The target is DUF4365 domain-containing protein.

Target sequence: MYWELPKDEHCVYEALSAIADERITLNENRDGAKCISTSKGKFYTISYDSQTKSIMSNDNMAYYNSRISYPMIAFLMLNGEIEYGYWILNDLKGIYWKQINQKFKNDFMKAVDFVLVDLDKQGKDIELIKKEIERIYKQVRNLKLEMLGEKTFPPQAY

Starting minibinder sequence: MTKKEEALYETLEEHLADDDADVEEFWKKLVANEEAKQELIEVVETASPEALASLAPEVTKKHFS

Here is the predicted structure of the unmutated complex.
């Protein structure tokens, strides 16, 4: 069974934020990772099999929407399967995505627009950021990954 | 939407948003599966909104693959 692809670019922003905030750590064998949620209340476990091109994560998007999720994308970035410009990490660190997403009632692209407005006020090059996100998202849209085993139940808040 | 459905939807937003889950997409599944929706409403009403996080995965596995 194959994962559905993300509907929009929101997951790319959150994956980069997870890397920028050092919330994701690869296993020694590069066959998985642990990822701390933005609120730091949950841990996600990512498992990857490079031979079968299969992946699993126990986050809510993976479980309830059957879609490639930001912990999976962050893992694939760290593992070298998705290319990204390291410069962008400085622009996307320290963002409290949970609070922003809740503000916009989980309209994730409105949350992204809010963040971009704030980055623009900080003097960041918004057009350069959006161009890199689009380049990364094209790689995400080309993913063809199977589910590694059965879906695992999402964590409860710790 | 009924008051019970509104309460369920708000609870789902609270518990699923942390992981970027698309609540509206999941809600469409529940609209199409009344039995699953009523089971989740019952969890919120009889156990608690907090119990939804622990019980919703089991209800989802039962009704959806």
């Amino acid at each position: 069974m194959y994962w559905e692809l993300p509907k929009d670019e929101h997951c790319v922003y959150e994956a980069l934020s997870a890397i920028a905030d050092e919330r994701i750590t690869l296993n020694e064998n590069r066959d998985g990772a642990k990822c701390i949620s933005t609120s730091k209340g949950k841990f996600y476990t990512i498992s990857y099999d490079s031979q079968t091109k299969s992946i699993m994560s126990n986050d809510n998007m993976a479980y309830y929407n059957s879609r490639i999720s930001y912990p999976m994308i962050a893992f694939l970035m760290l593992n070298g399967e998705i290319e990204y410009g390291y410069w962008i990490l400085n622009d996307l660190k320290g963002i409290y995505w949970k609070q922003i997403n809740q503000k916009f009632k989980n309209d994730f692209m409105k949350a992204v627009d809010f963040v971009l407005v704030d980055l623009d006020k900080q003097g960041k090059d918004i057009e350069l950021i959006k161009k890199e996100i689009e380049r990364i998202y094209k790689q995400v849209r080309n993913l063809k990954l199977e589910m590694l085993g059965e879906k695992t139940f999402p964590p409860q808040a710790y | 939407m009924t008051k019970k459905e509104e309460a369920l939807y708000e609870t789902l937003e609270e518990h699923l948003a942390d992981d970027d889950a698309d609540v509206e997409e999941f809600w469409k599944k529940l609209v199409a599966n009344e039995e699953a929706k009523q089971e989740l409403i019952e969890v919120v009403e009889t156990a608690s909104p907090e119990a939804l996080a622990s019980l919703a995965p089991e209800v989802t596995k039962k009704h959806f693959s």

All structures and outcomes described here come from computational predictions of the binding interface, not from measurements.

Step 1. How does p.Lys4Arg/p.Pro57Asp, in binder helices 1 and 4, compare with the starting design?

Result: It ranks lower, so the start remains the parent sequence. Binder Lys4 has no steady target contact, whereas Pro57 rests against target Tyr63, Phe153 and Pro154 and makes a backbone hydrogen bond to Tyr63. The variant cannot be placed reliably on the target. A charged aspartate may suit this largely nonpolar patch poorly, but neither substitution is tested alone.

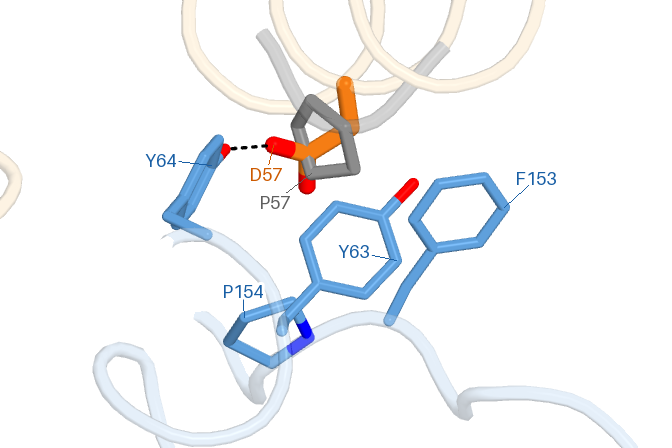
Binder p.Pro57Asp, with the old side chain in gray, the new one in orange, and target Tyr63, Tyr64, Phe153 and Pro154 in blue. In every panel, a dashed line is a polar contact in that particular model; some don't hold up in repeat predictions, and the text doesn't count them.

Step 2. What does p.Glu13Arg, a charge reversal in helix 1, do?

Result: Predicted affinity is about the same, and the substitution is not kept. Glutamate only grazes target Lys105 and Asn106, while arginine lies against both and adds a backbone hydrogen bond to Asn106. Binder Glu25 loses its salt bridge to target Lys7, which may offset the gain.

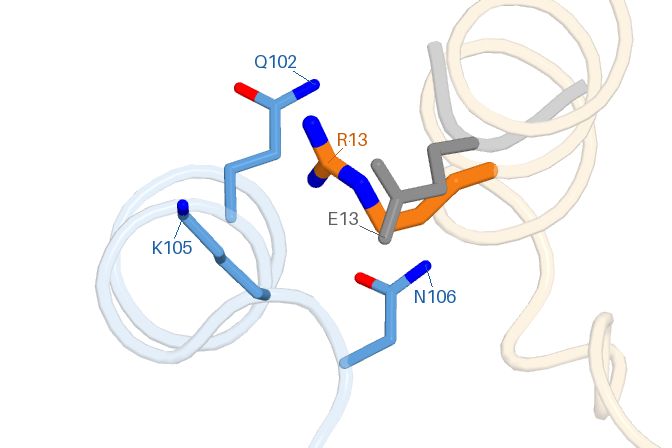
Binder p.Glu13Arg with target Gln102, Lys105 and Asn106.

Step 3. What follows from p.Thr11Tyr/p.His15Lys, both in helix 1?

Result: Computed binding goes down, and the parent sequence stays. Binder Thr11 has no consistent partner on the target, while the His15 backbone hydrogen-bonds to target Asn60. No dependable bound arrangement emerges for the variant, so the contacts cannot show which substitution is responsible.

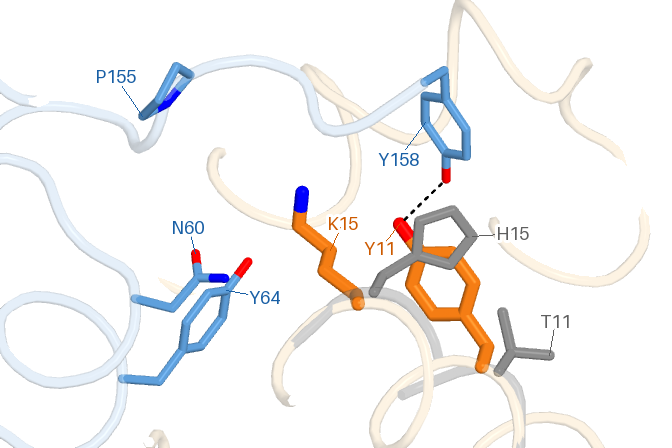
Binder p.Thr11Tyr/p.His15Lys with target Asn60, Tyr64, Pro155 and Tyr158.

Step 4. How does p.Glu25Asp in helix 2 fare?

Result: Predicted affinity falls, so glutamate is retained. Binder Glu25 forms salt bridges with target Lys7 and Arg67 and a hydrogen bond with Asn65. Aspartate has the same charge but is one carbon shorter, so it may struggle to reach these partners, although the modelled complex is too uncertain to confirm this.

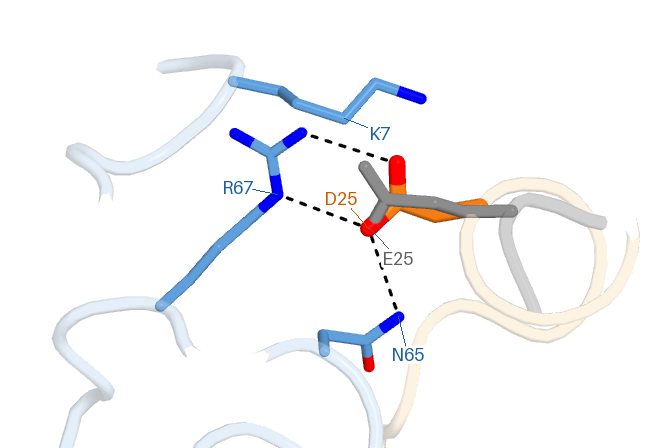
Binder p.Glu25Asp with target Lys7, Asn65 and Arg67.

Step 5. What is the effect of p.Thr11Tyr/p.Ala56Val, in helices 1 and 4?

Result: The design ranks higher and becomes the parent sequence. Binder position 11 still makes no lasting target contact, and Val56, like alanine, sits against target Tyr64. The larger nonpolar side chain may cover that ring better, but the credit cannot be divided between the substitutions. Helix 4 contacts also shift: binder Ala53 replaces Ser54 against target Gln156, while binder Pro57 and Lys61 lose touch with target Pro154 and Phe153, respectively.

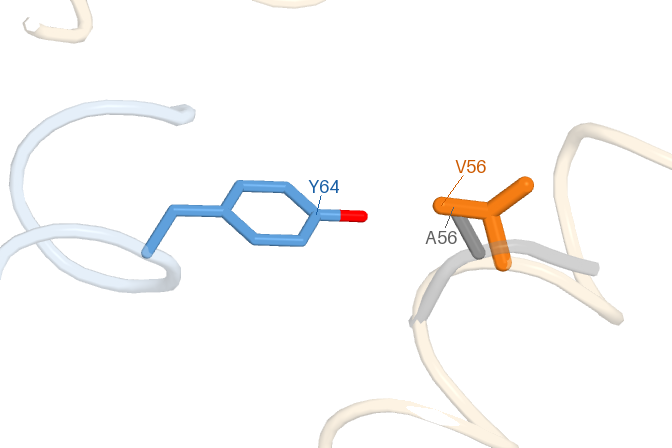
Binder p.Ala56Val with target Tyr64.

Step 6. What happens with p.Ala21Gly/p.Thr60Ile, in the loop after helix 1 and in helix 4?

Result: Predicted affinity is far lower, and the pair is dropped. In the parent sequence, Ala21 touches target Asn60, and Thr60 lies against target Tyr63 and Tyr64. Glycine frees the backbone, while isoleucine trades a hydroxyl for nonpolar bulk. With no trustworthy model of the complex, this step alone cannot separate their effects.

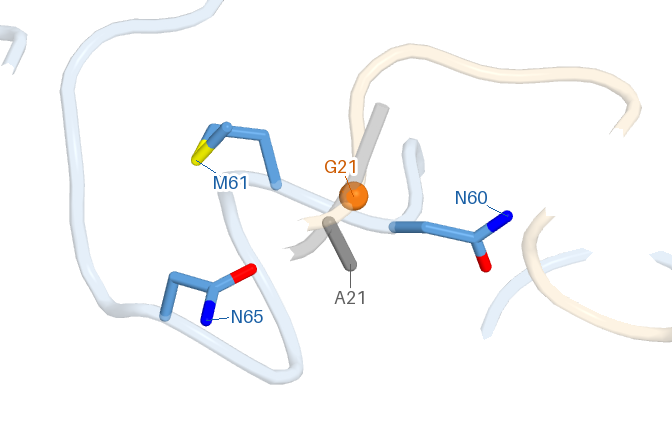
Binder p.Ala21Gly with target Asn60, Met61 and Asn65.

Step 7. Where does p.Pro57Asp/p.Glu58Gln, at adjacent helix 4 positions, rank?

Result: It ranks far lower and is set aside. Binder Pro57 contacts target Tyr63 and Phe153, and binder Glu58 also leans on that phenylalanine. The variant's placement is uncertain. Aspartate at 57 again accompanies a loss, suggesting that charge is unwelcome against these rings, though Gln58 may contribute.

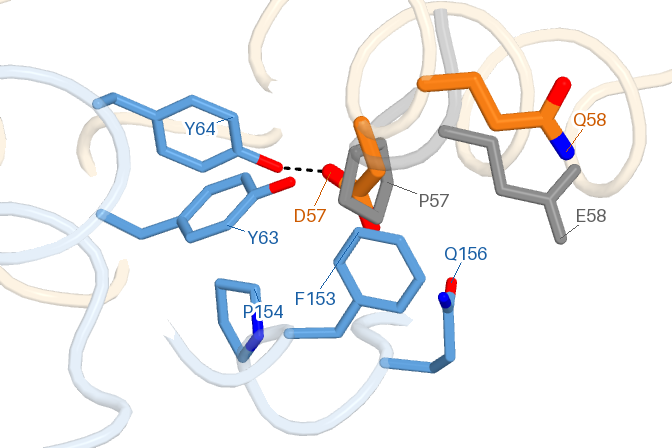
Binder p.Pro57Asp/p.Glu58Gln with target Tyr63, Tyr64, Phe153, Pro154 and Gln156.

Step 8. What does p.Asp19Glu do in the loop after helix 1?

Result: Computed binding holds roughly level, and the parent sequence stays. Binder Asp19 forms a salt bridge with target Lys42, hydrogen-bonds to Tyr44 and touches Asn60. The longer glutamate instead meets target Ser37 and bonds to the Thr38 backbone, close to the like charge of Glu14. The two sets of contacts appear to be of similar value.

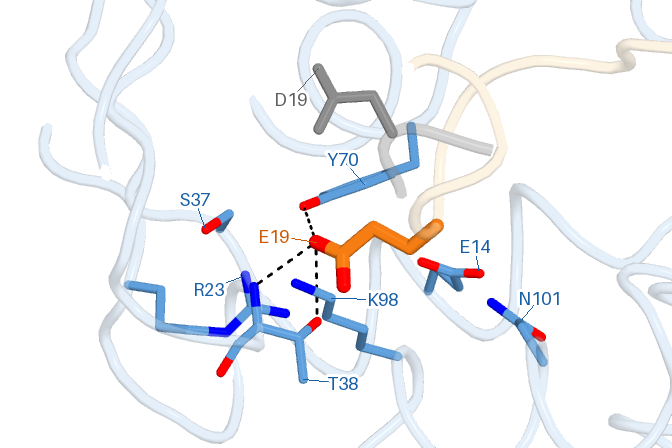
Binder p.Asp19Glu with target residues including Glu14, Ser37, Thr38 and Tyr70.

Step 9. How does the design respond to p.Leu16Met/p.Glu25Trp, in helices 1 and 2?

Result: Predicted affinity falls sharply, and neither substitution is kept. Binder Leu16 rests on target Tyr64 and makes a backbone hydrogen bond to Asn60, while binder Glu25 engages target Asn65 and Arg67. The variant has no reliable bound structure. Tryptophan cannot form the salt bridge to Arg67, a plausible cost, but methionine could also disturb the packing.

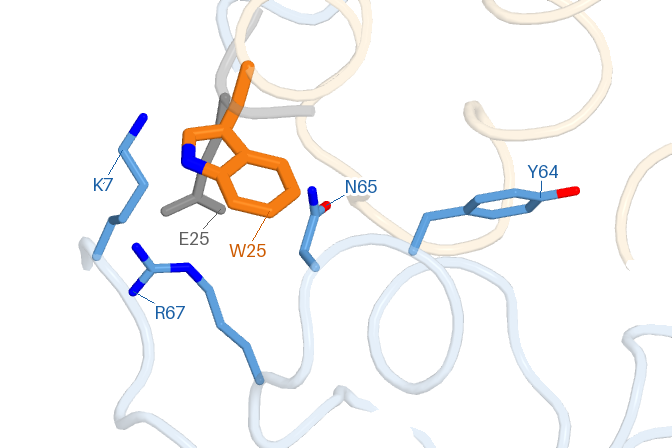
Binder p.Glu25Trp with target Lys7, Tyr64, Asn65 and Arg67.

Step 10. What comes of p.Phe26Tyr in helix 2?

Result: The ranking is about unchanged, so phenylalanine stays. Either ring lies against target Tyr64, and the added hydroxyl gains no hydrogen bond to the target, which may explain the tie.

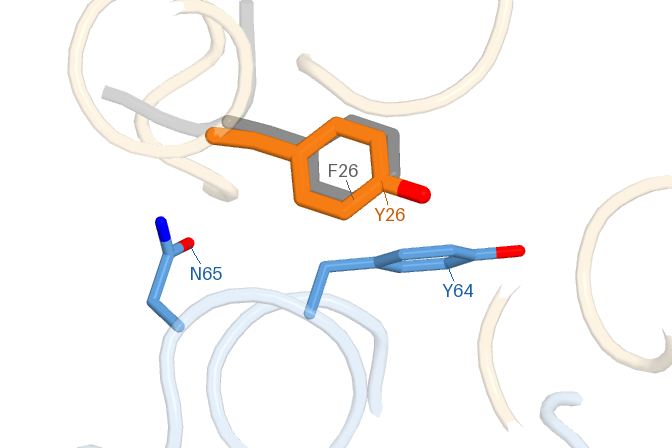
Binder p.Phe26Tyr with target Tyr64 and Asn65.

Step 11. How does p.Ala21Ser/p.Pro57Asn, in the loop and helix 4, compare with the parent sequence?

Result: Predicted affinity is lower, and the pair is discarded. Binder Ser21 still touches target Asn60. Binder Asn57 keeps proline's contacts with target Tyr63 and Phe153 and adds a hydrogen bond to Tyr64, and binder Lys61 regains target Phe153. However, binder His15, Ala53 and Val56 lose their respective contacts with target Asn60, Gln156 and Tyr64. These losses may outweigh the gains, whichever substitution causes them.

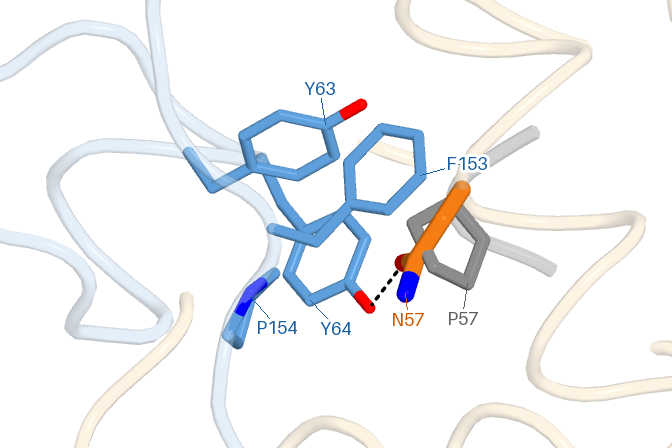
Binder p.Pro57Asn with target Tyr63, Tyr64, Phe153 and Pro154.

Step 12. What is the outcome of p.His15Asn/p.Glu25Tyr, in helices 1 and 2?

Result: Computed binding goes down, leaving the parent sequence in place. Binder Asn15 preserves the backbone hydrogen bond to target Asn60. Binder Tyr25 hydrogen-bonds to target Glu4 but merely rests against Asn65 and Arg67, where glutamate makes a hydrogen bond and a salt bridge. That exchange is the likelier cost, despite new contacts from binder Asp18 to target Ser39 and from binder Asp19 to target Asp59 and Asn60.

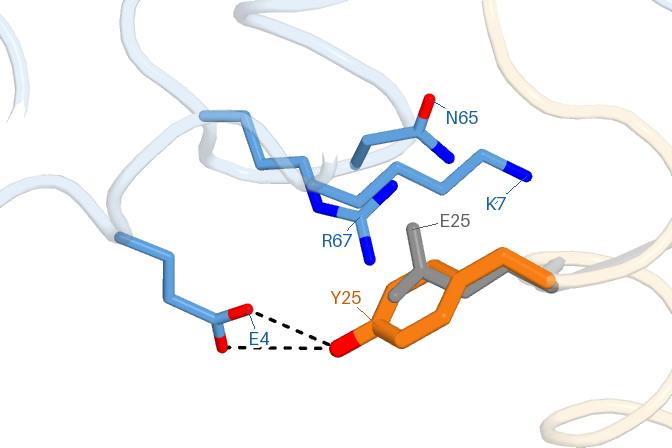
Binder p.Glu25Tyr with target Glu4, Lys7, Asn65 and Arg67.

Step 13. How does p.Phe26Trp in helix 2 fare?

Result: This variant ranks lower and is not carried forward. Tryptophan still meets target Tyr64, but binder Val56 no longer does, and binder Leu16 and Pro57 lose their backbone hydrogen bonds to target Asn60 and Tyr63. Added contacts from binder Asp19 and Lys61 apparently do not compensate. Since tyrosine is tolerated here, the bulkier double ring may be displacing its neighbors.

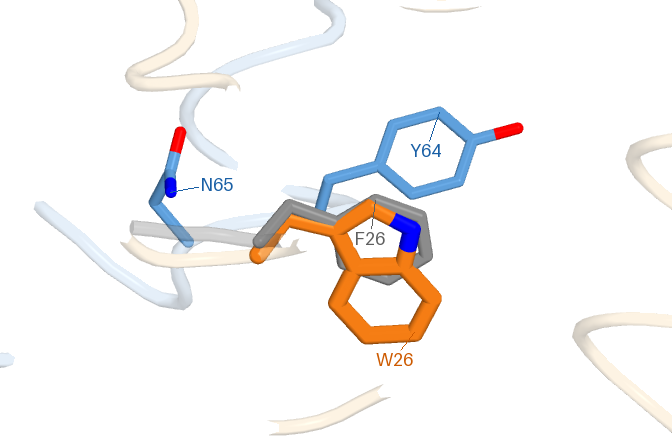
Binder p.Phe26Trp with target Tyr64 and Asn65.

Step 14. What follows from p.Glu13Lys/p.Asp20Phe, in helix 1 and the loop?

Result: Predicted affinity stays about level, and the parent sequence is retained. Binder position 13 only brushes target Lys105 and Asn106 either way. Binder Asp20 hydrogen-bonds to target Asn101 and touches Phe108, near the like charge of Glu14. Phenylalanine gives up the bond and the charge, and fits among target His10, Glu14, Tyr70, Trp97, Asn101 and Phe108. The contacts do not explain why this broader packing brings no gain.

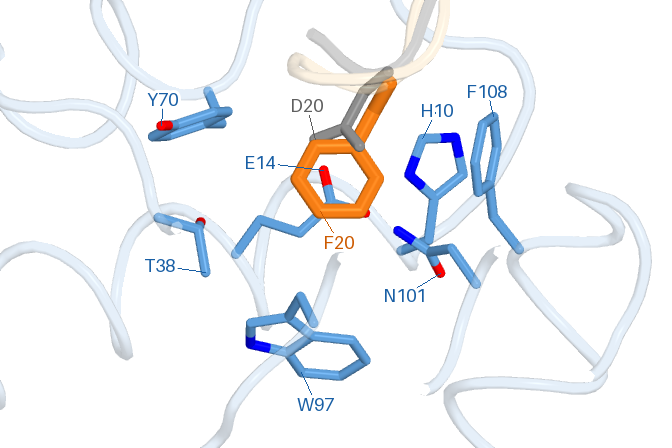
Binder p.Asp20Phe with target residues including His10, Glu14, Tyr70, Trp97, Asn101 and Phe108.

Step 15. What happens with p.Ala17Thr/p.Glu25Pro, in helices 1 and 2?

Result: Computed binding goes down steeply, and both substitutions are dropped. Binder Ala17 touches target Asn106 in the parent sequence, but the variant's contacts cannot be read with confidence. Proline cannot reproduce glutamate's bonds to target Asn65 and Arg67 and may distort helix 2, although Thr17 could share the blame.

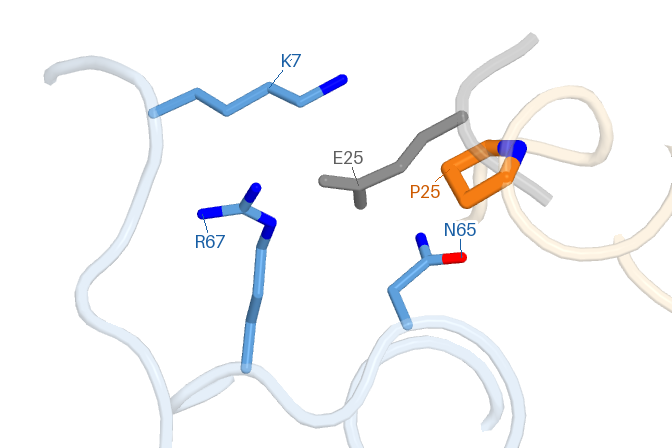
Binder p.Glu25Pro with target Lys7, Asn65 and Arg67.

Step 16. What does the loop substitution p.Ala21Gly do by itself?

Result: Predicted affinity rises sharply, and this becomes the parent sequence. Alanine rests on target Asn60, whereas glycine only skims Asn60, Met61, Asn65 and Phe108. Its neighbors rearrange: binder Asp19 gains contact with target Ser37, and binder Asp20 meets target Asp59 and bonds to the Asn60 backbone. Binder Asp18 stops packing against target Lys98, though a salt bridge links them. Glycine's backbone freedom may let the loop settle more favorably. By comparison, the loss in step 6 points to p.Thr60Ile, at least alongside glycine.

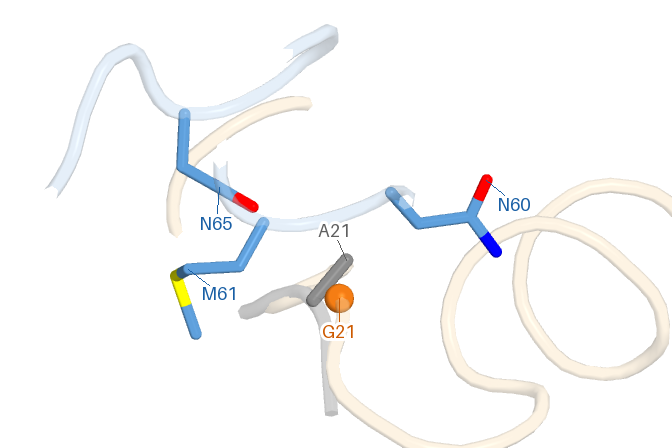
Binder p.Ala21Gly with target Asn60, Met61 and Asn65.

The best design overall is p.Thr11Tyr/p.Ala21Gly/p.Ala56Val, which ranks far higher than the start and has a confidently predicted interface.

Final sequence: MTKKEEALYEYLEEHLADDDGDVEEFWKKLVANEEAKQELIEVVETASPEALASLVPEVTKKHFS

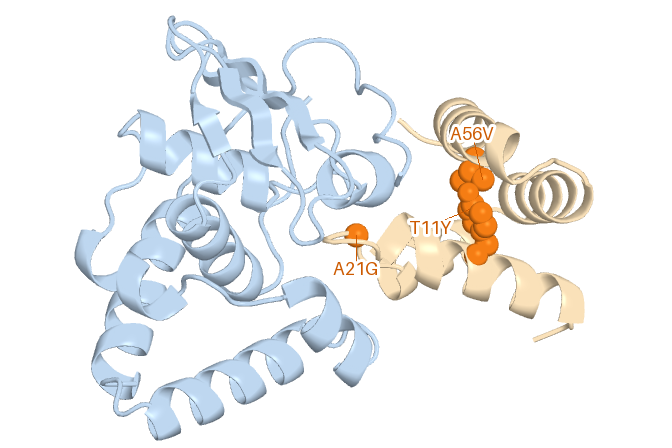
The final complex, with the target in pale blue, the binder in pale orange and the side chains that differ from the start as orange spheres.

What does this target want from a binder? The predictions favor a snug, mostly nonpolar surface against target Tyr63, Tyr64 and Phe153, supplied by binder Leu16, Phe26, Val56, Pro57 and Thr60. Position 26 accepts phenylalanine or tyrosine, and the benefit of Val56 is seen only together with Tyr11. They also favor glutamate at binder position 25, apparently for both its charge and its reach toward target Asn65 and Arg67.

In the binder loop, the predictions favor glycine at 21 among acidic residues. Binder Asp18 pairs with target Lys42 and Lys98, binder Asp19 hydrogen-bonds to target Thr38, Tyr44 and Tyr70, and binder Asp22 pairs with target Lys7. Just before the loop, the backbones of binder His15 and Leu16 hold target Asn60. Binder positions 13, 19 and 20 tolerate the replacements tried, without gain.

The predictions argue against tryptophan at binder position 26, isoleucine at 60 and replacing Glu25. They also discourage aspartate or asparagine in place of Pro57, though less firmly, since those appear only in paired substitutions.